The target is a DUF664 domain-containing protein from an unclassified Bacillus: MEKHEYEWVKQTRQILLDQCKELKENDFTKELGFGFQSIRDSLVHVAGCYHAWLGSFVLSKTATPLLTKEAINDMQIEDIQRYFQQANIYVDTVFEEFTDKFDEMIEKEPSWKAGSGVVRKTPQQLLIHSITHEFHHKGQIVAMLRLLGYTPNNTDILGLPEK

The starting binder is a nanobody, numbered sequentially along its chain: QVQLVETGGGLVQAGGSLRLSCAASGNISRFQEMGWYRQAPGKQRELVAAISGEGKPSYADSVQGRFTISRDNAKNAVYLQMNSLTPEDTAVYFCNALEFRPGRSNLFQDYWGQGTQVTVSS

Computed backbone of the complex, before any changes:
Amino acid sequence: MEKHEYEWVKQTRQILLDQCKELKENDFTKELGFGFQSIRDSLVHVAGCYHAWLGSFVLSKTATPLLTKEAINDMQIEDIQRYFQQANIYVDTVFEEFTDKFDEMIEKEPSWKAGSGVVRKTPQQLLIHSITHEFHHKGQIVAMLRLLGYTPNNTDILGLPEK
Amino acid sequence: QVQLVETGGGLVQAGGSLRLSCAASGNISRFQEMGWYRQAPGKQRELVAAISGEGKPSYADSVQGRFTISRDNAKNAVYLQMNSLTPEDTAVYFCNALEFRPGRSNLFQDYWGQGTQVTVSS
């Protein structure tokens, strides 16, 4: 995984975030009965994966990477964009500081999952996990957009503008 | 503006104990996380222990079982009990608080104390 490939991931994410800025207020937070229930909570969960596995597990920059439901309920789309901006800093830091260690096993219990047992993963696995996890949940968010009556923008990498 | 003040540092012999205190100028229930970092000469600052707003502690591997973080909401204070100290624990210890700030340009804000020296002699 190269840093420039993550730039494509960020571009597809921005297409989705820009569409989410245009939603009616009640649609952004409406609970739809599947996944993380709402577009807001799904987006926060996506960004939280980067915070948890990269910010906390790989980089040890925080022991409490995830937000409480109360904190999430206070977020607007602009706050979520900033939460992703911090996630991008973690990704960049992993590329900068862990390039020579991408294949070195990290073995510890995640701080935010007390009692879950030891996790044994490499920075490369966790980076790929976070990116693929984002696309997994993006599919759910696209489904939520359709259920709410919106036509989702194209958020595939092949949908990115050519220049 | 939050201020954090560390106390309880000092000189101790190996095998001894110290208790660090961090007093906050405001209500600590608002912080996503509070914790202790340390920095030894010539080394990077590293996380030692943290406690969530929900009271869940976490520890670096090097201090697990020897150090205990706790908080007292009534006193707006966080504590680090350090037992079985070794010379490798010698460092400046910093209190940290992480504030969640929806609606602000920086969604998270770190606050740092000035640090307190812990020196463990052999």

All structures and outcomes here come from comparing computed predictions, not from measurement.

## Variant 1: Q32V/A50T/G103K

The starting binder is our first reference. Its Gln32 hydrogen-bonds to the backbone of target Thr64 and Leu66, Ala50 grazes target Ala63, and the Gly103 backbone bonds to target Asp79.

The complex bearing these changes is predicted to be far looser than the reference. No reliable pose emerges, so contacts cannot explain the loss.

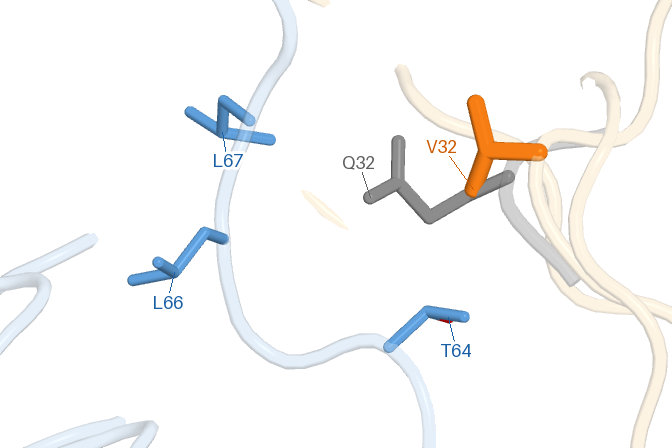
Q32V overlaid on the reference pose near target Thr64 and Leu66, with the old side chain gray, the new one orange and target residues blue. Each close-up shows one of several predicted models, with close polar atoms joined by dashes; the text counts only contacts that most of the models share.

## Variant 2: A50R/E54Y/L107H

In CDR2, Ala50 and Glu54 brush target Ala63 and Thr68, respectively. In CDR3, Leu107 rests against target Asp79, Arg82 and Tyr83.

This variant is expected to bind much more weakly than the reference. Its placement is uncertain, and no single change can be blamed.

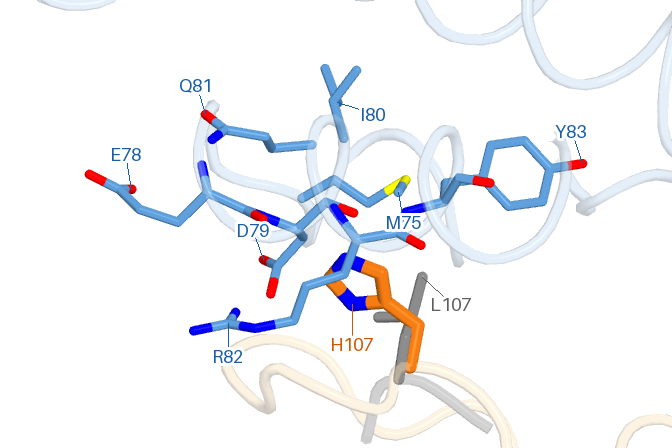
L107H overlaid on the reference pose near target Asp79, Arg82 and Tyr83.

## Variant 3: G103S/R104Y/L107K

Binder Gly103 and Arg104 bond through their backbones to target Asp79 and Arg82, on the helix that binder Leu107 also contacts.

When these changes are introduced, the modelled complex is far weaker, with no dependable pose to show why.

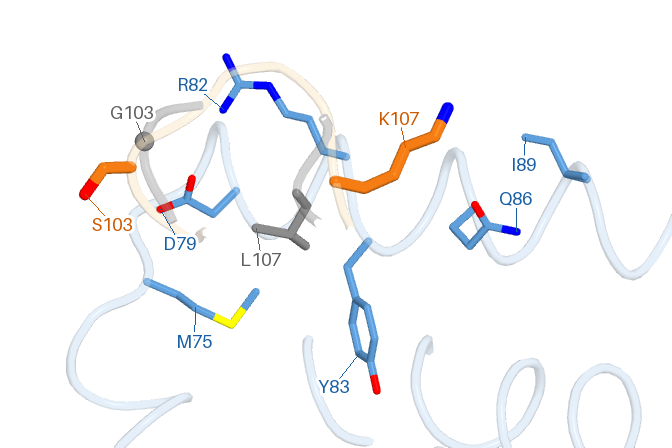
L107K and G103S overlaid on the reference pose near target Asp79, Arg82 and Tyr83.

## Variant 4: S52R/S58F/P102L

In CDR2, Ser52 skims target Thr64 and Ser58 lies against target Ser111. In CDR3, Pro102 just reaches target Asp74 and Asp79.

With these changes, predicted affinity falls. All three larger side chains add contact, with Leu102 meeting target Asp74, Met75 and Asp79. However, binder Phe100 loses Met75 and binder Leu107 loses Asp79, suggesting that the new contacts displace useful ones.

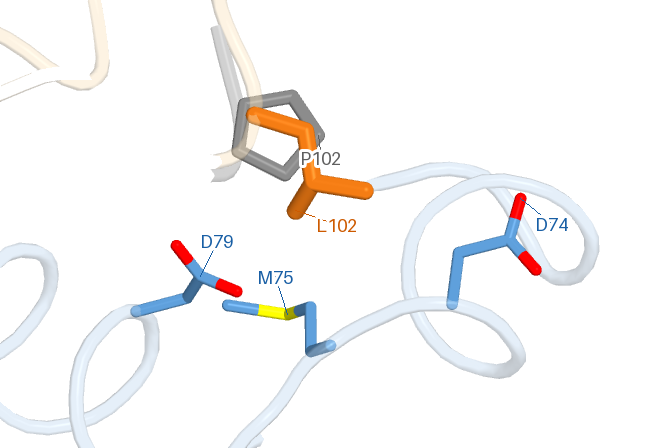
P102L beside target Asp74, Met75 and Asp79.

## Variant 5: G103R/S105A/D110H

In CDR3, Gly103 offers only its backbone bond to target Asp79, Ser105 grazes target Arg82, and Asp110 has no steady partner on the target.

The complex bearing these changes is predicted to be tighter, and this variant becomes the reference. Arg103 keeps the backbone bond, forms salt bridges with target Asp74 and Asp79, bonds to the Asp74 backbone and leans on target Gln76. Binder Phe108 also gains target His51. Since Ala105 and His110 hardly touch the target, charge pairing by arginine is the likeliest cause, though it is not isolated.

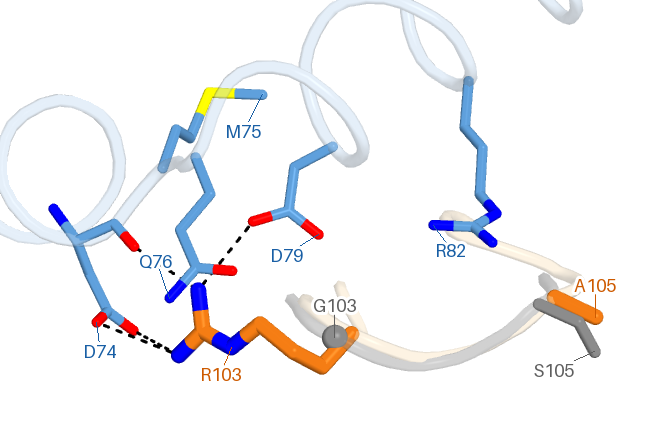
G103R and S105A beside target Asp74, Gln76, Asp79 and Arg82.

## Variant 6: E33N/F100L/R104K

Glu33 in CDR1 hydrogen-bonds to target Thr62 and Thr64 and to the backbone of Ala63 and Thr64. Binder Phe100 covers target Leu67 and Ala71, while the Arg104 backbone bonds to target Arg82.

This variant is expected to bind far more weakly than the reference. Leu100 and Lys104 keep those contacts, but Asn33 reaches only Thr64, and binder Gln32 and Tyr37 lose bonds to the same loop. Asparagine may be too short to support the network.

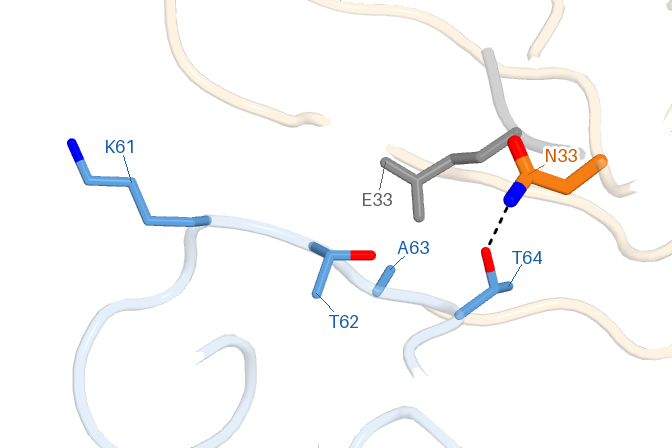
E33N beside target Lys61 through Thr64.

## Variant 7: E33I/P102Y/A105D

Binder Glu33 grips target Thr62 through Thr64, whereas Pro102 and Ala105 in CDR3 make only glancing contacts.

When these changes are introduced, the computed complex is much weaker and has no trustworthy pose. Isoleucine cannot form side-chain hydrogen bonds, which may contribute.

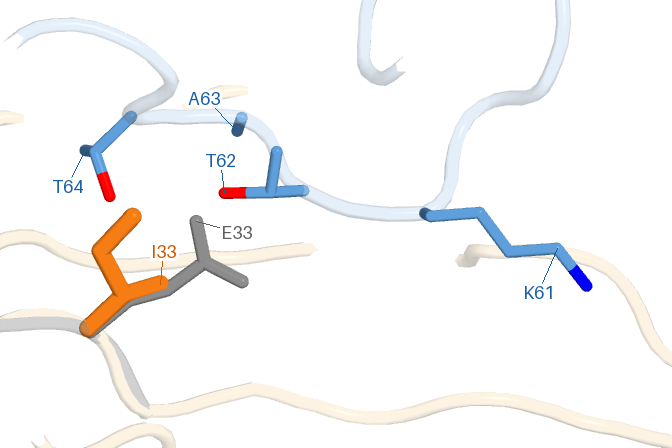
E33I overlaid on the reference pose near target Lys61 through Thr64.

## Variant 8: Q32K

In the current reference, Gln32 of CDR1 bonds only to the backbone of target Thr64.

With Q32K, predicted affinity rises, and the change joins the reference. Lys32 bonds to the backbone of both target Thr64 and Leu66 and lies along Thr64. Its flexible chain probably places a charged hydrogen-bond donor well among the loop's carbonyls.

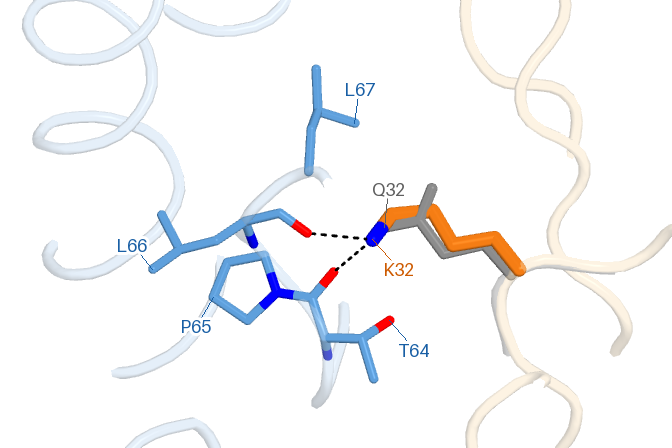
Q32K beside target Thr64 through Leu67.

## Variant 9: K32M/F100V/P102K

Binder Lys32 holds the target loop's backbone, Phe100 now spans target Leu67, Ala71 and Met75, and Pro102 brushes target Asp74 and Asp79.

The complex bearing these changes is predicted to be far looser than the reference. Met32 loses the hydrogen bonds and Val100 retains only Leu67. Lys102 gains contacts, including a salt bridge to Asp74, but these apparently cannot compensate.

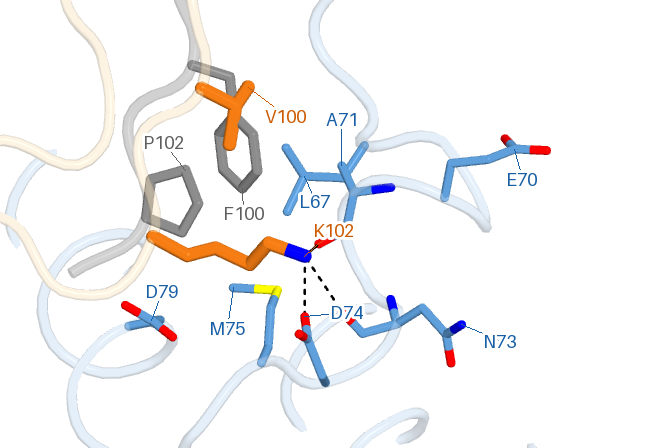
P102K and F100V beside target Leu67, Ala71, Asp74 and Met75.

## Variant 10: K32E/E33D/R103M

Binder Lys32 and Glu33 bond to the target loop around Thr64, and Arg103 pairs with target Asp74 and Asp79.

This variant is expected to bind much more weakly than the reference. Without a reliable pose, we can only suspect the reversed charge, the shortened acid or the removal of arginine's charge.

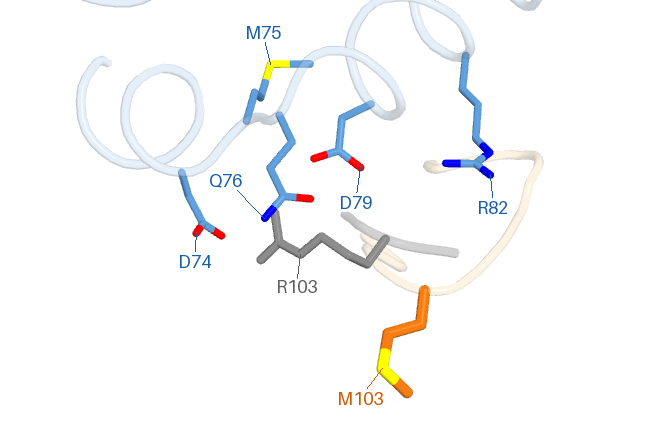
R103M overlaid on the reference pose near target Asp74, Gln76 and Asp79.

## Variant 11: F100I

Phe100 in CDR3 sits on the hydrophobic patch of target Leu67, Ala71 and Met75.

When F100I is introduced, the modelled complex is far weaker. Ile100 reaches only Leu67. Despite some gains elsewhere, binder Arg103 loses its salt bridge to target Asp79, Tyr37 its bond to target Lys61, and Phe108 its contact with target Leu67. This single change suggests that the ring both covers the patch and positions other binder residues.

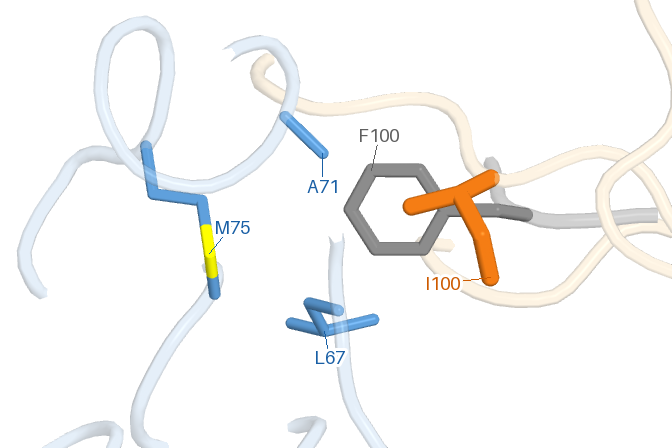
F100I beside target Leu67, Ala71 and Met75.

## Variant 12: E33N/F100Y/P102H

Binder Glu33 bonds to target Thr62 through Thr64, Phe100 covers the hydrophobic patch, and Pro102 skims target Asp74 and Asp79.

With these changes, predicted affinity falls sharply, and the binder cannot be placed with confidence. E33N again accompanies a large loss, so we cannot judge Tyr100 separately.

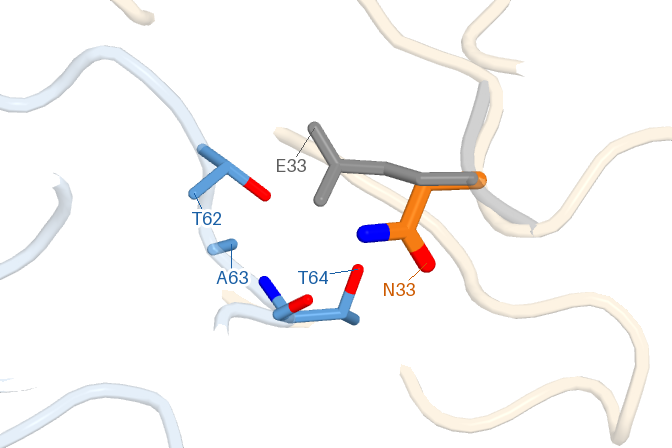
E33N overlaid on the reference pose near target Thr62, Ala63 and Thr64.

## Variant 13: L107F

Leu107 in CDR3 nestles against target Asp79, Arg82 and Tyr83.

The complex bearing L107F is predicted to be looser than the reference. Phe107 keeps these partners and adds target Met75, which binder Phe100 loses. Binder Arg103 also gives up its salt bridge to target Asp74 and its backbone bond to Asp79. The larger ring probably crowds its neighbours.

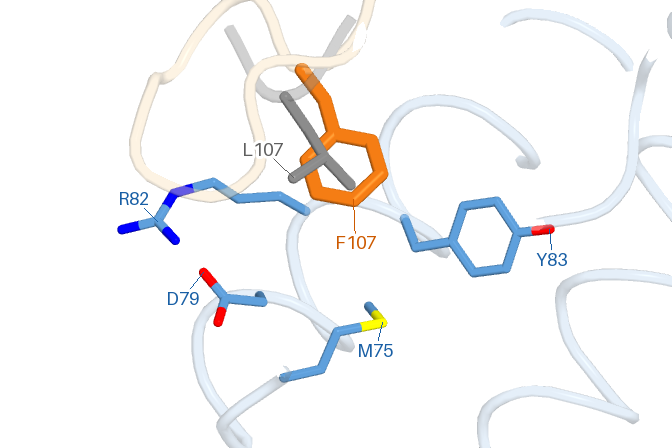
L107F beside target Met75, Asp79, Arg82 and Tyr83.

## Variant 14: S52P/F100L/F108Y

Binder Ser52 grazes target Thr64, Phe100 covers the hydrophobic patch, and Phe108 contacts target His51, Leu67, Tyr83 and Gln86.

This variant is expected to bind far more weakly than the reference. Pro52 settles against Thr64, but Leu100 loses target Ala71 and Met75, Tyr108 loses Leu67, and binder Glu33 sheds bonds to target Thr62 and Ala63. Thinner hydrophobic packing and a frayed polar network may both matter.

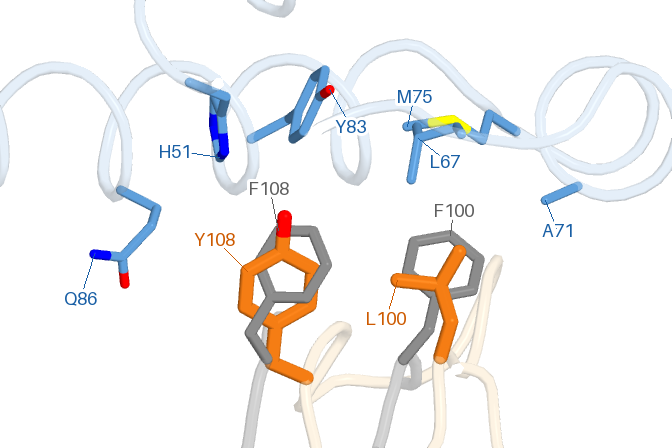
F108Y and F100L beside target His51, Leu67, Met75 and Tyr83.

## Variant 15: E33Q

Besides its hydrogen bonds, binder Glu33 fits closely against target Thr62 and Ala63.

When E33Q is introduced, the computed complex is weaker. Gln33 preserves the bonds, but its packing shifts to target Thr64, and binder Phe108 loses target His51. Length seems sufficient to keep the bonds, while the carboxylate may improve the fit.

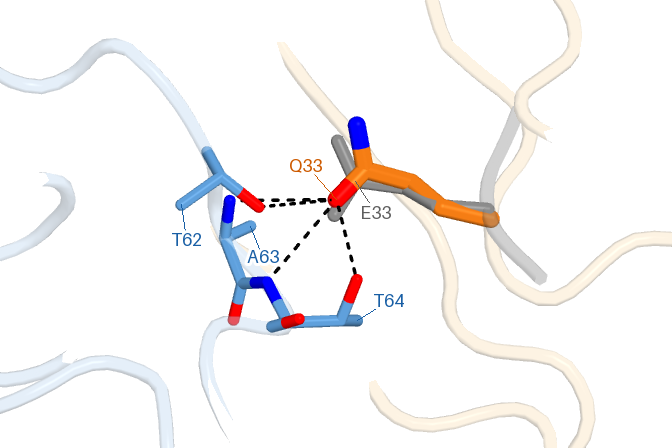
E33Q beside target Thr62, Ala63 and Thr64.

## Variant 16: K32Y

Binder Lys32 bonds to the backbone of target Thr64 and Leu66.

With K32Y, predicted affinity falls steeply. Tyr32 bonds farther along the target backbone, at Leu66 and Thr68, and binder Glu33 loses its hold on target Thr62. The rigid ring probably shifts CDR1 along the loop.

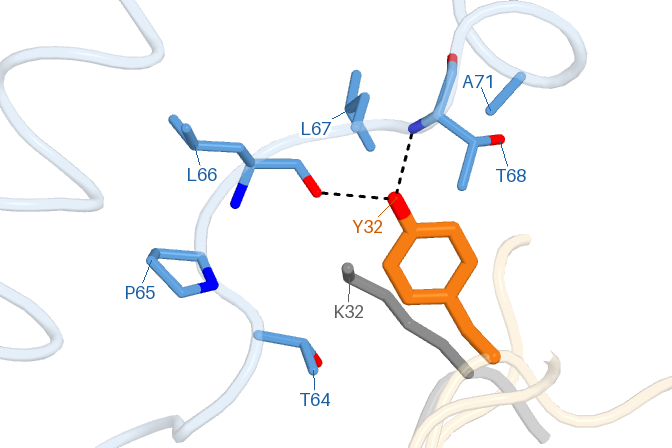
K32Y beside target Thr64, Leu66, Leu67 and Thr68.

## What the target wants

The best design carries Q32K/G103R/S105A/D110H and is predicted, with a confidently modelled interface, to bind far more tightly than the start: QVQLVETGGGLVQAGGSLRLSCAASGNISRFKEMGWYRQAPGKQRELVAAISGEGKPSYADSVQGRFTISRDNAKNAVYLQMNSLTPEDTAVYFCNALEFRPRRANLFQHYWGQGTQVTVSS

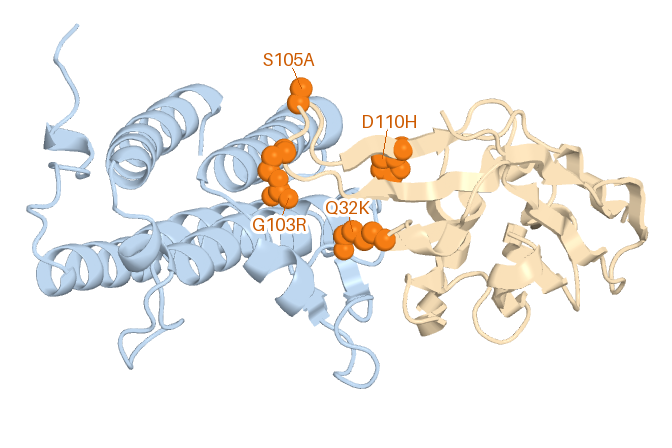
The final complex, with the target pale blue, the binder pale orange and side chains that differ from the start as orange spheres.

Against the target loop from Lys61 to Leu66, the predictions favor long polar side chains: lysine at binder position 32 and glutamate at 33, supported by framework Tyr37. On the target's Leu67, Ala71 and Met75 patch they favor phenylalanine at 100, with binder Leu107 and Phe108 meeting target Tyr83 nearby. Arginine at 103 appears to suit target Asp74 and Asp79, while binder Arg104 contributes through its backbone.

Single changes argue against tyrosine at 32, glutamine at 33, isoleucine at 100 and phenylalanine at 107. Combined changes also cast doubt on shorter residues at 33 and other aliphatic residues at 100. Overall, the predictions favor new contacts that leave the existing anchors in place.